# Substitutions in a nanobody against an Idiomarina acetyltransferase

The target was the [ribosomal protein bS18]-alanine N-acetyltransferase of Idiomarina. The site lay mostly on β-strands, where hydrophobic and charged side chains sit close together.

Target sequence: MKTVSTEDTKIENFEPGKPEFEVENKAHSHPWSWTVFSQSVGEHYRCRRLTQGSQVIGFTICQRVADELTLHNIAVDPAFQGRGYGNKLMQDLLDYASDHQYVVFLEVRVSNSAAIRLYEQNGFDTVGRRLNYYPLDGGREDALVMRWSRQQD

Starting nanobody (VHH) sequence: EVQLVESGGRLVRTGGSLRLSCAASGFVDNIGIMGWFRQAPGKEREVVAAIRLFIDTTTHASFVKGRFTISRDNAKNTVYLQMNSLKPEDTAVYYCAADKSPVTIKRDTVDYWGQGTQVTVSS

Co-folded model of the target and the binder:
């Protein structure tokens, strides 16, 4: 029976720094600027990173507004994608949301099929669509609005 | 460009009720969410309630849950805050806010603010 965290992975709070910023830049087709990334700090932010030793594998950045959470960013280093780490980060967020009875909202580019699949597999539903919300080369792209809520009973 | 004009703030007694209005004008088609913030003397501006315009869902801060209700009138581009069971700690300047995000409204990134309307709750 394997009990070694052979992943030797852990999820912990972080303040946005260069290692996580590099992961964000590698993982997203439309990455955040350093200014936006580094300003994700303060008492209403929940920033969680997944590490193996000193290696940052991925992270979430979410923010509490009123009685809800907004997932602003989730990223997994491309070298580590396809190994369930996105689900691990998502479960960390959703366990927290469940414990506090928060609903979770996010917005995502309609073309980001991988992220949408991750969210759907973790119980998010699409609840709306915002036309032409995201910039794109030669135009704009719609956003889906997705929601997760704790399952009752 | 969007302008937000609040109205309805005044002096009321503890236990009373009040309805605030916020009329939006200008390029309102790009607004995804509207909400109310408040700022009591010596405190930071804090979210009270918000309404997502494209999916018609609302959220309320826990300190007003059950007492305040946000709503809207699409025909007038107006949102309302119905405030019931008012307490002295509800005394604040109330600000209307609007943002292009379809999901969240947060103090530090709000696209448009109103001028504010004073609510004072006396004992």
């Amino acid at each position: 029976m394997k009990t070694v965290s052979t992943e030797d992975t852990k999820i912990e709070n972080f303040e946005p720094g260069k290692p996580e910023f590099e992961v964000e830049n590698k993982a997203h087709s439309h990455p955040w600027s350093w200014t936006v990334f580094s300003q994700s700090v303060g008492e209403h932010y929940r920033c969680r990173r997944l590490t193996q030793g000193s290696q940052v594998i991925g992270f979430t950045i979410c923010q509490r507004v009123a009685d809800e959470l907004t997932l602003h960013n989730i990223a997994v280093d491309p070298a580590f994608q396809g190994r369930g780490y996105g689900n691990k980060l998502m479960q960390d967020l959703l366990d927290y949301a469940s414990d506090h009875q928060y609903v979770v909202f996010l917005e995502v580019r309609v073309s980001n099929s991988a992220a949408i699949r991750l969210y759907e597999q973790n119980g998010f539903d699409t609840v709306g669509r915002r036309l032409n919300y995201y910039p794109l080369d030669g135009g704009r792209e719609d956003a889906l609005v997705m929601r997760w809520s704790r399952q009752q009973d | 460009e969007v302008q937000l004009v609040e109205s309805g703030g005044r002096l009321v007694r503890t236990g009373g009720s009040l309805r605030l209005s916020c009329a939006a004008s200008g390029f309102v088609d790009n607004i995804g969410i509207m909400g109310w913030f408040r700022q009591a003397p010596g405190k930071e501006r804090e979210v009270v309630a918000a309404i997502r315009l494209f999916i018609d869902t609302t959220t309320h801060a826990s300190f007003v849950k059950g007492r305040f209700t946000i709503s809207r009138d699409n025909a007038k581009n107006t949102v309302y805050l119905q405030m019931n069971s008012l307490k002295p700690e509800d005394t604040a300047v109330y600000y209307c806010a609007a943002d292009k995000s379809p999901v969240t409204i947060k103090r530090d990134t709000v696209d448009y603010w109103g001028q504010g309307t004073q609510v004072t709750v006396s004992s």

Numbering is sequential along each chain and follows no antibody scheme. All structures and binding effects were computed and would need experimental confirmation.

In the starting model, the binder's CDR3 loop lay across target T70, H72, F105 to E107, R130, Y133 and V145. CDR2 reached target E68, F105, V127 and R130, and CDR1 also met R130. Each candidate carried substitutions in the working design, the best binder up to that point.

## V to K at position 103, I to E at position 105

Benchmarked against the working design, the K103/E105 variant ranked far lower for predicted binding. In CDR3, V103 had rested against target F105, L106, E107 and V145, while I105 only grazed target V65. No reliable complex emerged. Burying a charge at position 103 was a plausible cause, although the substitutions were not separated.

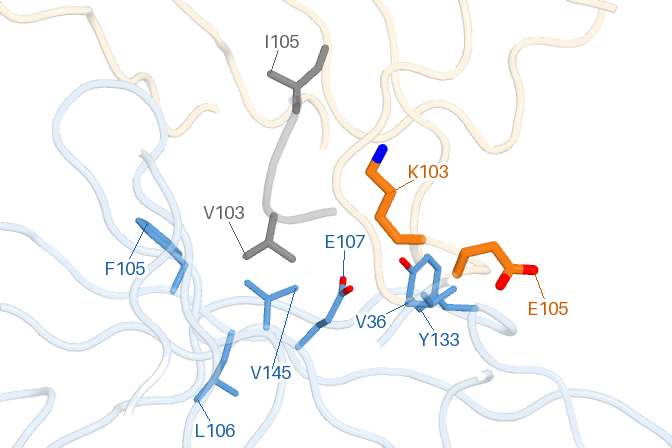
V to K at position 103 and I to E at position 105 are overlaid on the earlier pose, with old side chains gray, new ones orange and target residues, including F105 and V145, blue. These views use one predicted model apiece and draw its polar contacts as dashes; the text follows the consensus of the predictions, so the two can differ.

## R to I at position 52, T to Q at position 104

The I52/Q104 variant was predicted to lose much of its affinity. R52 in CDR2 had formed a salt bridge with target E68 and leaned on F105, while T104 in CDR3 hydrogen-bonded to target T70 and touched H72. The variant could not be placed with confidence, perhaps partly because isoleucine cannot pair with a carboxylate.

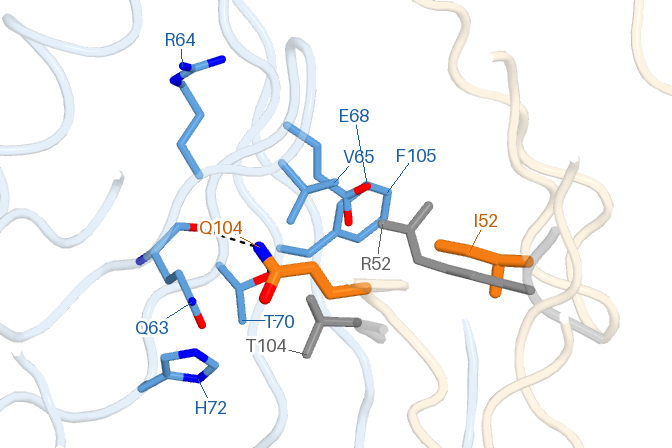
R to I at position 52 and T to Q at position 104 appear with target E68, T70, H72 and F105.

## N to W at position 30, S to D at position 101

The W30/D101 variant was expected to bind more weakly than the working design. N30 in CDR1 had made a backbone hydrogen bond with target R130, and S101 in CDR3 brushed target E107, R130 and Y133. The new pose was uncertain. Tryptophan's bulk, or repulsion between aspartate and target E107, may have contributed.

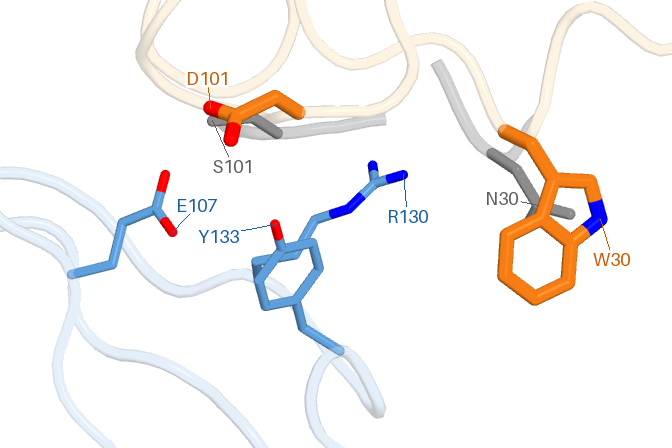
N to W at position 30 and S to D at position 101 appear with target E107, R130 and Y133.

## T to P at position 59, V to L at position 103

The P59/L103 pair was evaluated for its effect on binding, and the computed call was unfavorable. T59 in CDR2 had lain against target E68, and V103 against the patch around target F105. No dependable pose resulted. Proline might have strained the backbone, or leucine's different branching might have fitted poorly.

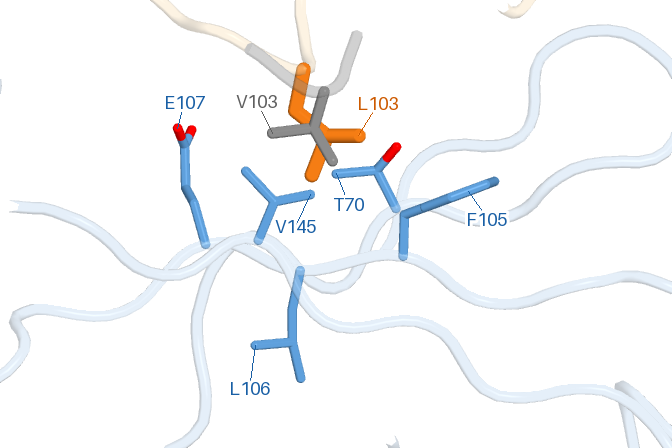
V to L at position 103 appears with target T70, F105 and V145.

## G to P at position 32, P to M at position 102

The predicted effect of the P32/M102 variant was to reduce binding sharply. G32 in CDR1 had scarcely reached target R130, whereas P102 in CDR3 nestled against target E107, R130, Y133 and V145. Moving prolines into and out of loops alters their flexibility, but without a trustworthy pose the cause remained open.

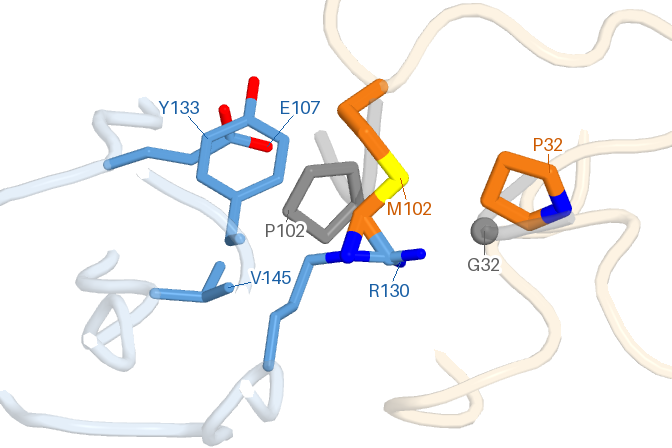
G to P at position 32 and P to M at position 102 appear with target R130, Y133 and V145.

## F to L at position 54, V to I at position 103

Compared with the working design, the L54/I103 variant ranked far higher for predicted binding. In CDR2, F54 had touched only target R130, while L54 lay along G128, R129 and R130. I103 kept valine's contacts and added target T70, although P102 lost its contact with target R130. Closer aliphatic packing at either position could explain the gain. Both substitutions were carried forward.

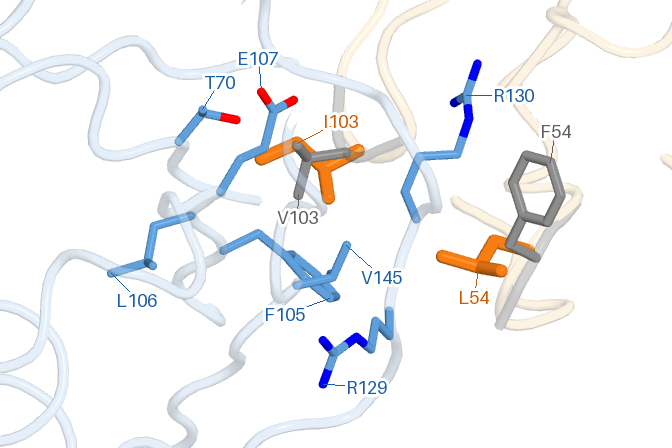
F to L at position 54 and V to I at position 103 appear with target T70, F105, R129 and R130.

## K to A at position 106

The A106 variant was predicted to gain a great deal of affinity. K106 in CDR3 had hydrogen-bonded to target Y45 and Q63, whereas alanine merely skimmed target Q63 and V65. However, framework V47 now met target V65, and binder T59 and T104 gained hydrogen bonds to target E68 and T70, respectively. Removing a long, charged side chain apparently let the surfaces settle closer. A106 joined the working design.

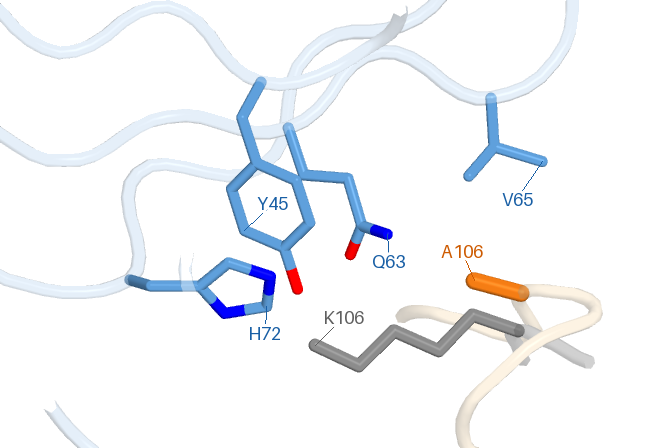
K to A at position 106 appears with target Y45, Q63 and V65.

## P to L at position 102, I to V at position 103

The L102/V103 variant was expected to bind more strongly than the working design. Unlike proline, leucine has a backbone NH, and L102 made a backbone hydrogen bond to target E107 while contacting R130, Y133 and V145. Returning to V103 gave up contacts with target T70 and L106.

Binder D29 replaced N30 and K100 in backbone hydrogen bonding to target R130, and T104 lost its bond to target T70. The new bond at position 102 may have helped, but neither substitution was tested alone. Both were retained.

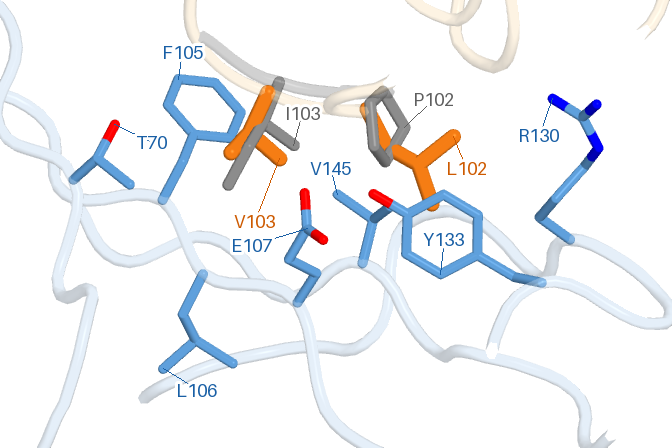
P to L at position 102 and I to V at position 103 appear with target F105, E107, Y133 and V145.

## L to W at position 102

W102 was evaluated for binding, and the computed call was strongly unfavorable. Leucine had fitted among target R130, Y133 and V145, whereas tryptophan yielded no credible pose. The indole ring was probably too large for that space.

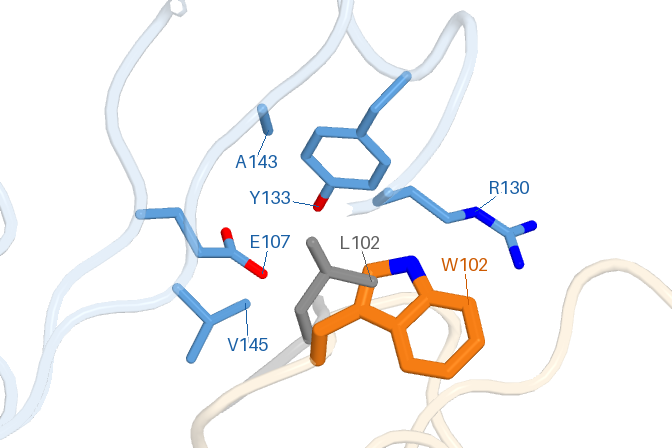
L to W at position 102 appears with target R130, Y133 and V145.

## L to E at position 54, T to L at position 59

The E54/L59 variant did essentially nothing to predicted binding. E54 lost contact with target G128 but stayed against R129 and R130, forming a salt bridge with the latter. L59 touched target E68 without threonine's hydrogen bond, and binder I31 gained a backbone bond to target R130. Gains and losses may have cancelled, and the working design kept L54 and T59.

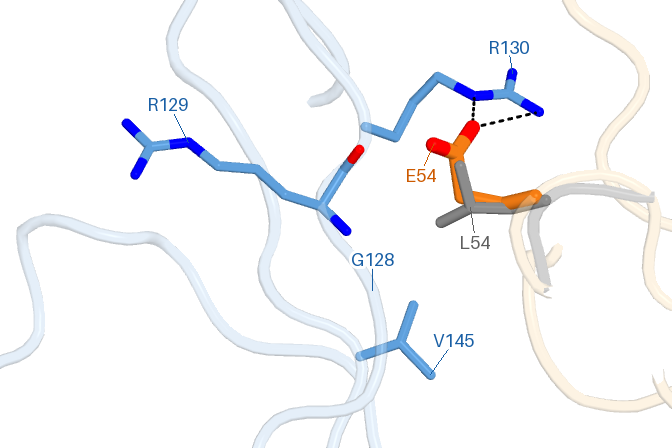
L to E at position 54 appears with target G128, R129 and R130.

## D to S at position 29, N to S at position 30

Set against the working design, the S29/S30 variant ranked about equally for predicted binding. Position 29 kept its backbone hydrogen bond to target R130, and position 30 still only grazed that residue. These CDR1 side chains seemed to matter little, and neither serine was adopted.

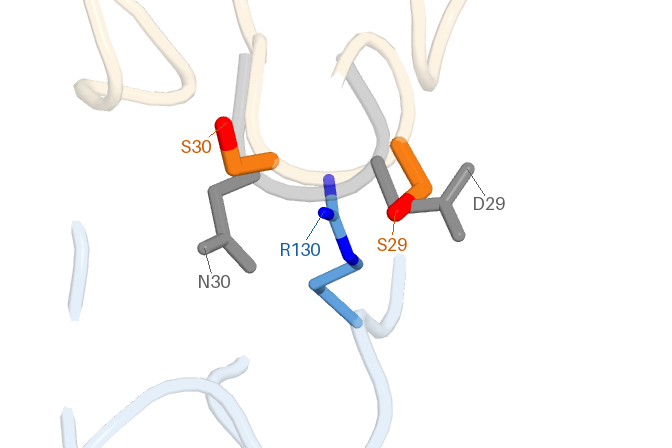
D to S at position 29 and N to S at position 30 appear with target R130.

## S to W at position 101, V to N at position 103

The W101/N103 variant was predicted to suffer a large loss of affinity. S101 had by now formed a hydrogen bond to target E107, and V103 sat against target F105, E107 and V145. No convincing pose remained. Crowding by tryptophan or burial of a polar amide could each have been responsible.

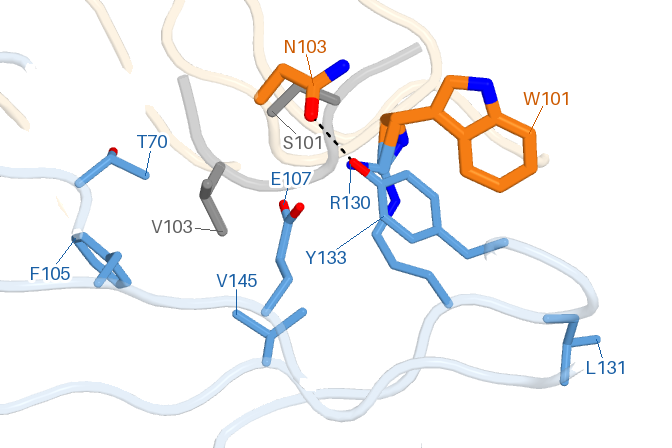
S to W at position 101 and V to N at position 103 appear with target F105, E107 and V145.

## R to V at position 52

The V52 variant was expected to bind far more weakly than the working design. Short, uncharged valine could not reproduce arginine's salt bridge to target E68 and was unlikely to reach target F105. The complex was not reliably modelled. This single substitution suggested that R52 anchored the interface.

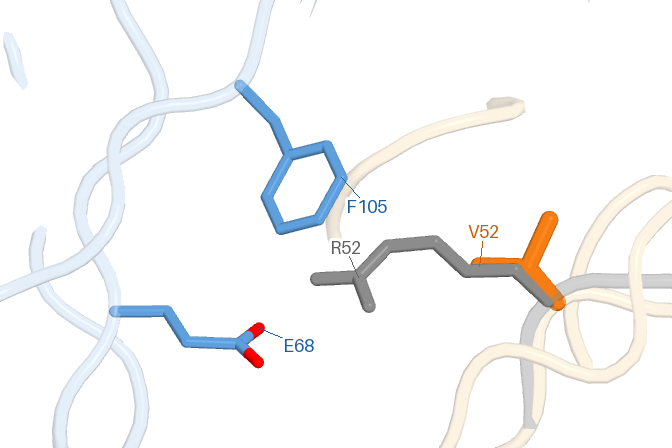
R to V at position 52 is overlaid on the earlier pose beside target E68 and F105.

## L to R at position 102

When R102 was assessed for binding, the computed call was strongly unfavorable. Leucine's fit against target R130, Y133 and V145 gave way to an uncertain pose. Although target E107 was nearby, a positive charge probably sat poorly beside target R130 and the hydrophobic surface.

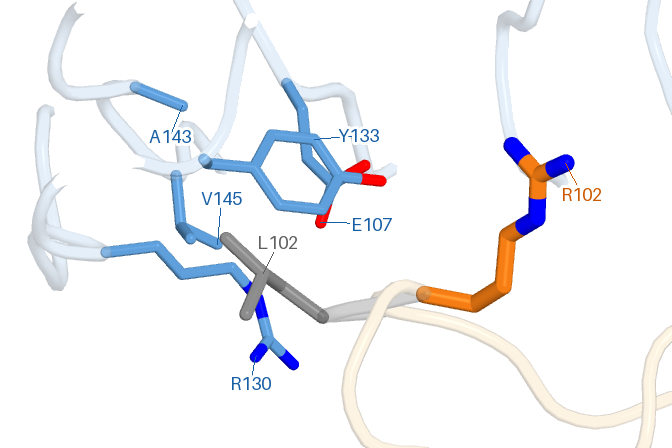
L to R at position 102 appears with target E107, R130 and Y133.

## V to R at position 103

The modelled effect of R103 was to reduce binding greatly. Arginine formed a salt bridge and a backbone hydrogen bond with target E107, bonded to H72 and touched T70 and L106, but abandoned valine's contacts with target F105 and V145. Binder L54 lost target R129, and the T59 hydrogen bond moved from target E68 to D67. The added polar contacts apparently could not repay the lost hydrophobic packing.

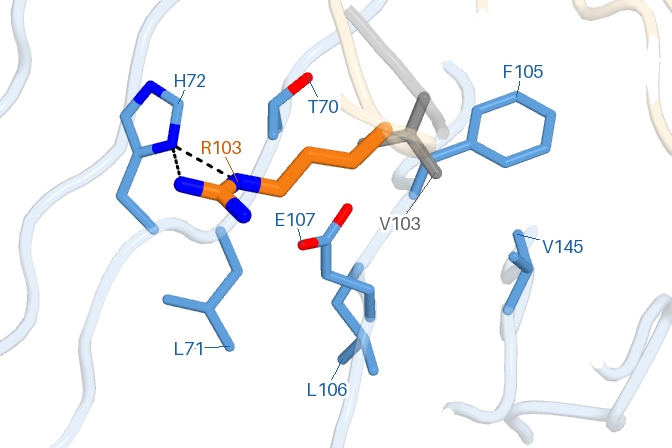
V to R at position 103 appears with target H72, F105, E107 and V145.

## V to Y at position 103

Benchmarked against the working design, the Y103 variant ranked far lower for predicted binding. Valine had tucked against target F105, E107 and V145, but tyrosine gave no dependable pose. The space was probably too tight for an aromatic ring.

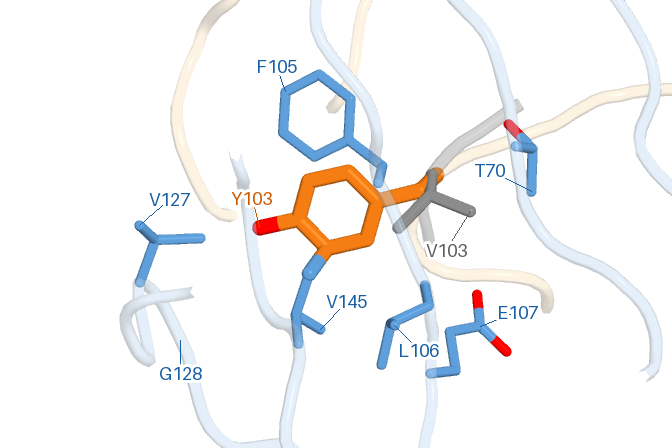
V to Y at position 103 appears with target F105, E107 and V145.

## L to N at position 54, L to M at position 102

The N54/M102 variant was predicted to lose much of its affinity. N54 made no lasting contact where leucine had covered target G128 to R130. M102 kept the backbone bond to target E107 and contacts with R130 and V145, but lost Y133. Binder T104 regained its hydrogen bond to target T70, which seemingly did not offset the reduced packing.

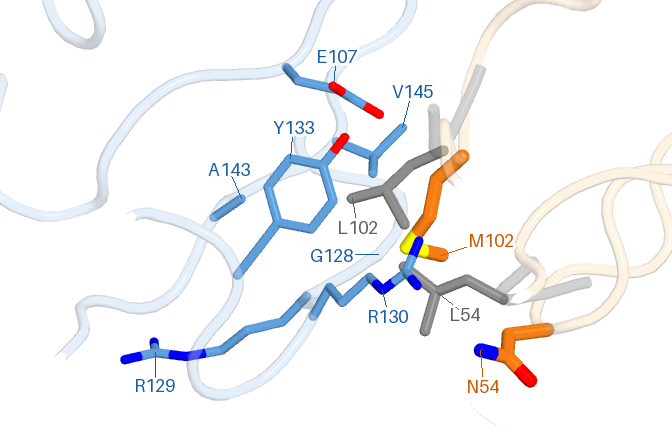
L to N at position 54 and L to M at position 102 appear with target G128, R129, R130 and Y133.

## I to K at position 55, L to I at position 102

The K55/I102 variant was expected to bind far more weakly than the working design. I55 in CDR2 had rested on target V127, and L102 against target R130, Y133 and V145. The new pose was unresolved. Either a charge in a hydrophobic contact or β-branching at position 102 might have been the cause.

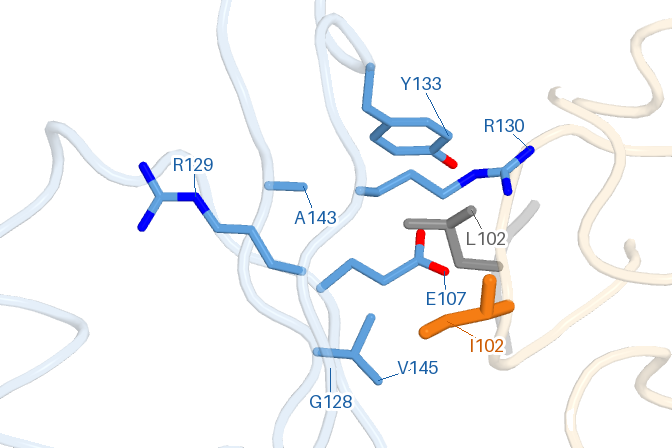
L to I at position 102 appears with target E107, Y133 and V145.

## The final design and the target's preferences

The best design carried F to L at position 54, P to L at position 102 and K to A at position 106, with position 103 back at valine. It ranked far above the start for predicted binding, and its interface was modelled with confidence.

Final sequence: EVQLVESGGRLVRTGGSLRLSCAASGFVDNIGIMGWFRQAPGKEREVVAAIRLLIDTTTHASFVKGRFTISRDNAKNTVYLQMNSLKPEDTAVYYCAADKSLVTIARDTVDYWGQGTQVTVSS

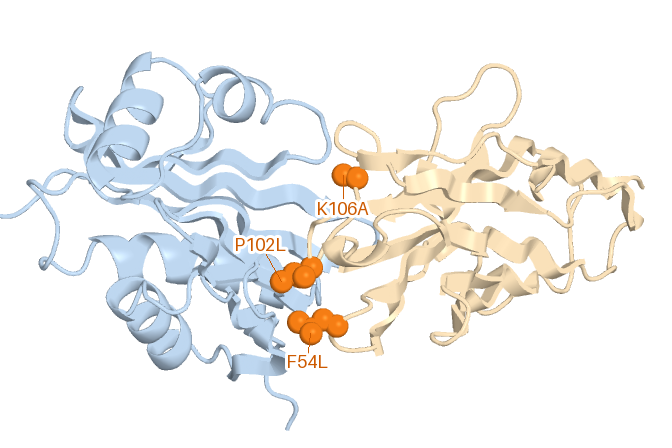
The final complex shows the target in pale blue, the binder in pale orange and side chains differing from the start as orange spheres.

The predictions favored a closely fitted aliphatic center in CDR3. Position 102 suited leucine, which lay against target R130, Y133 and V145 and made a backbone bond to E107. Position 103 suited valine or isoleucine against target F105 and V145. Arginine or a large aromatic ring at either position was strongly disfavored, even where new polar contacts formed.

Around this center, the predictions favored arginine at binder position 52 to pair with target E68, and alanine over lysine at position 106. Leucine at position 54 fitted along target G128 to R130, although glutamate was tolerated alongside L59. Binder I55, S101 and T104 supplied further contacts but were never varied alone, while positions 29 and 30 accepted serine. Overall, the models preferred preserving the R52 salt bridge and snug hydrophobic packing to adding bulk or charge at the center.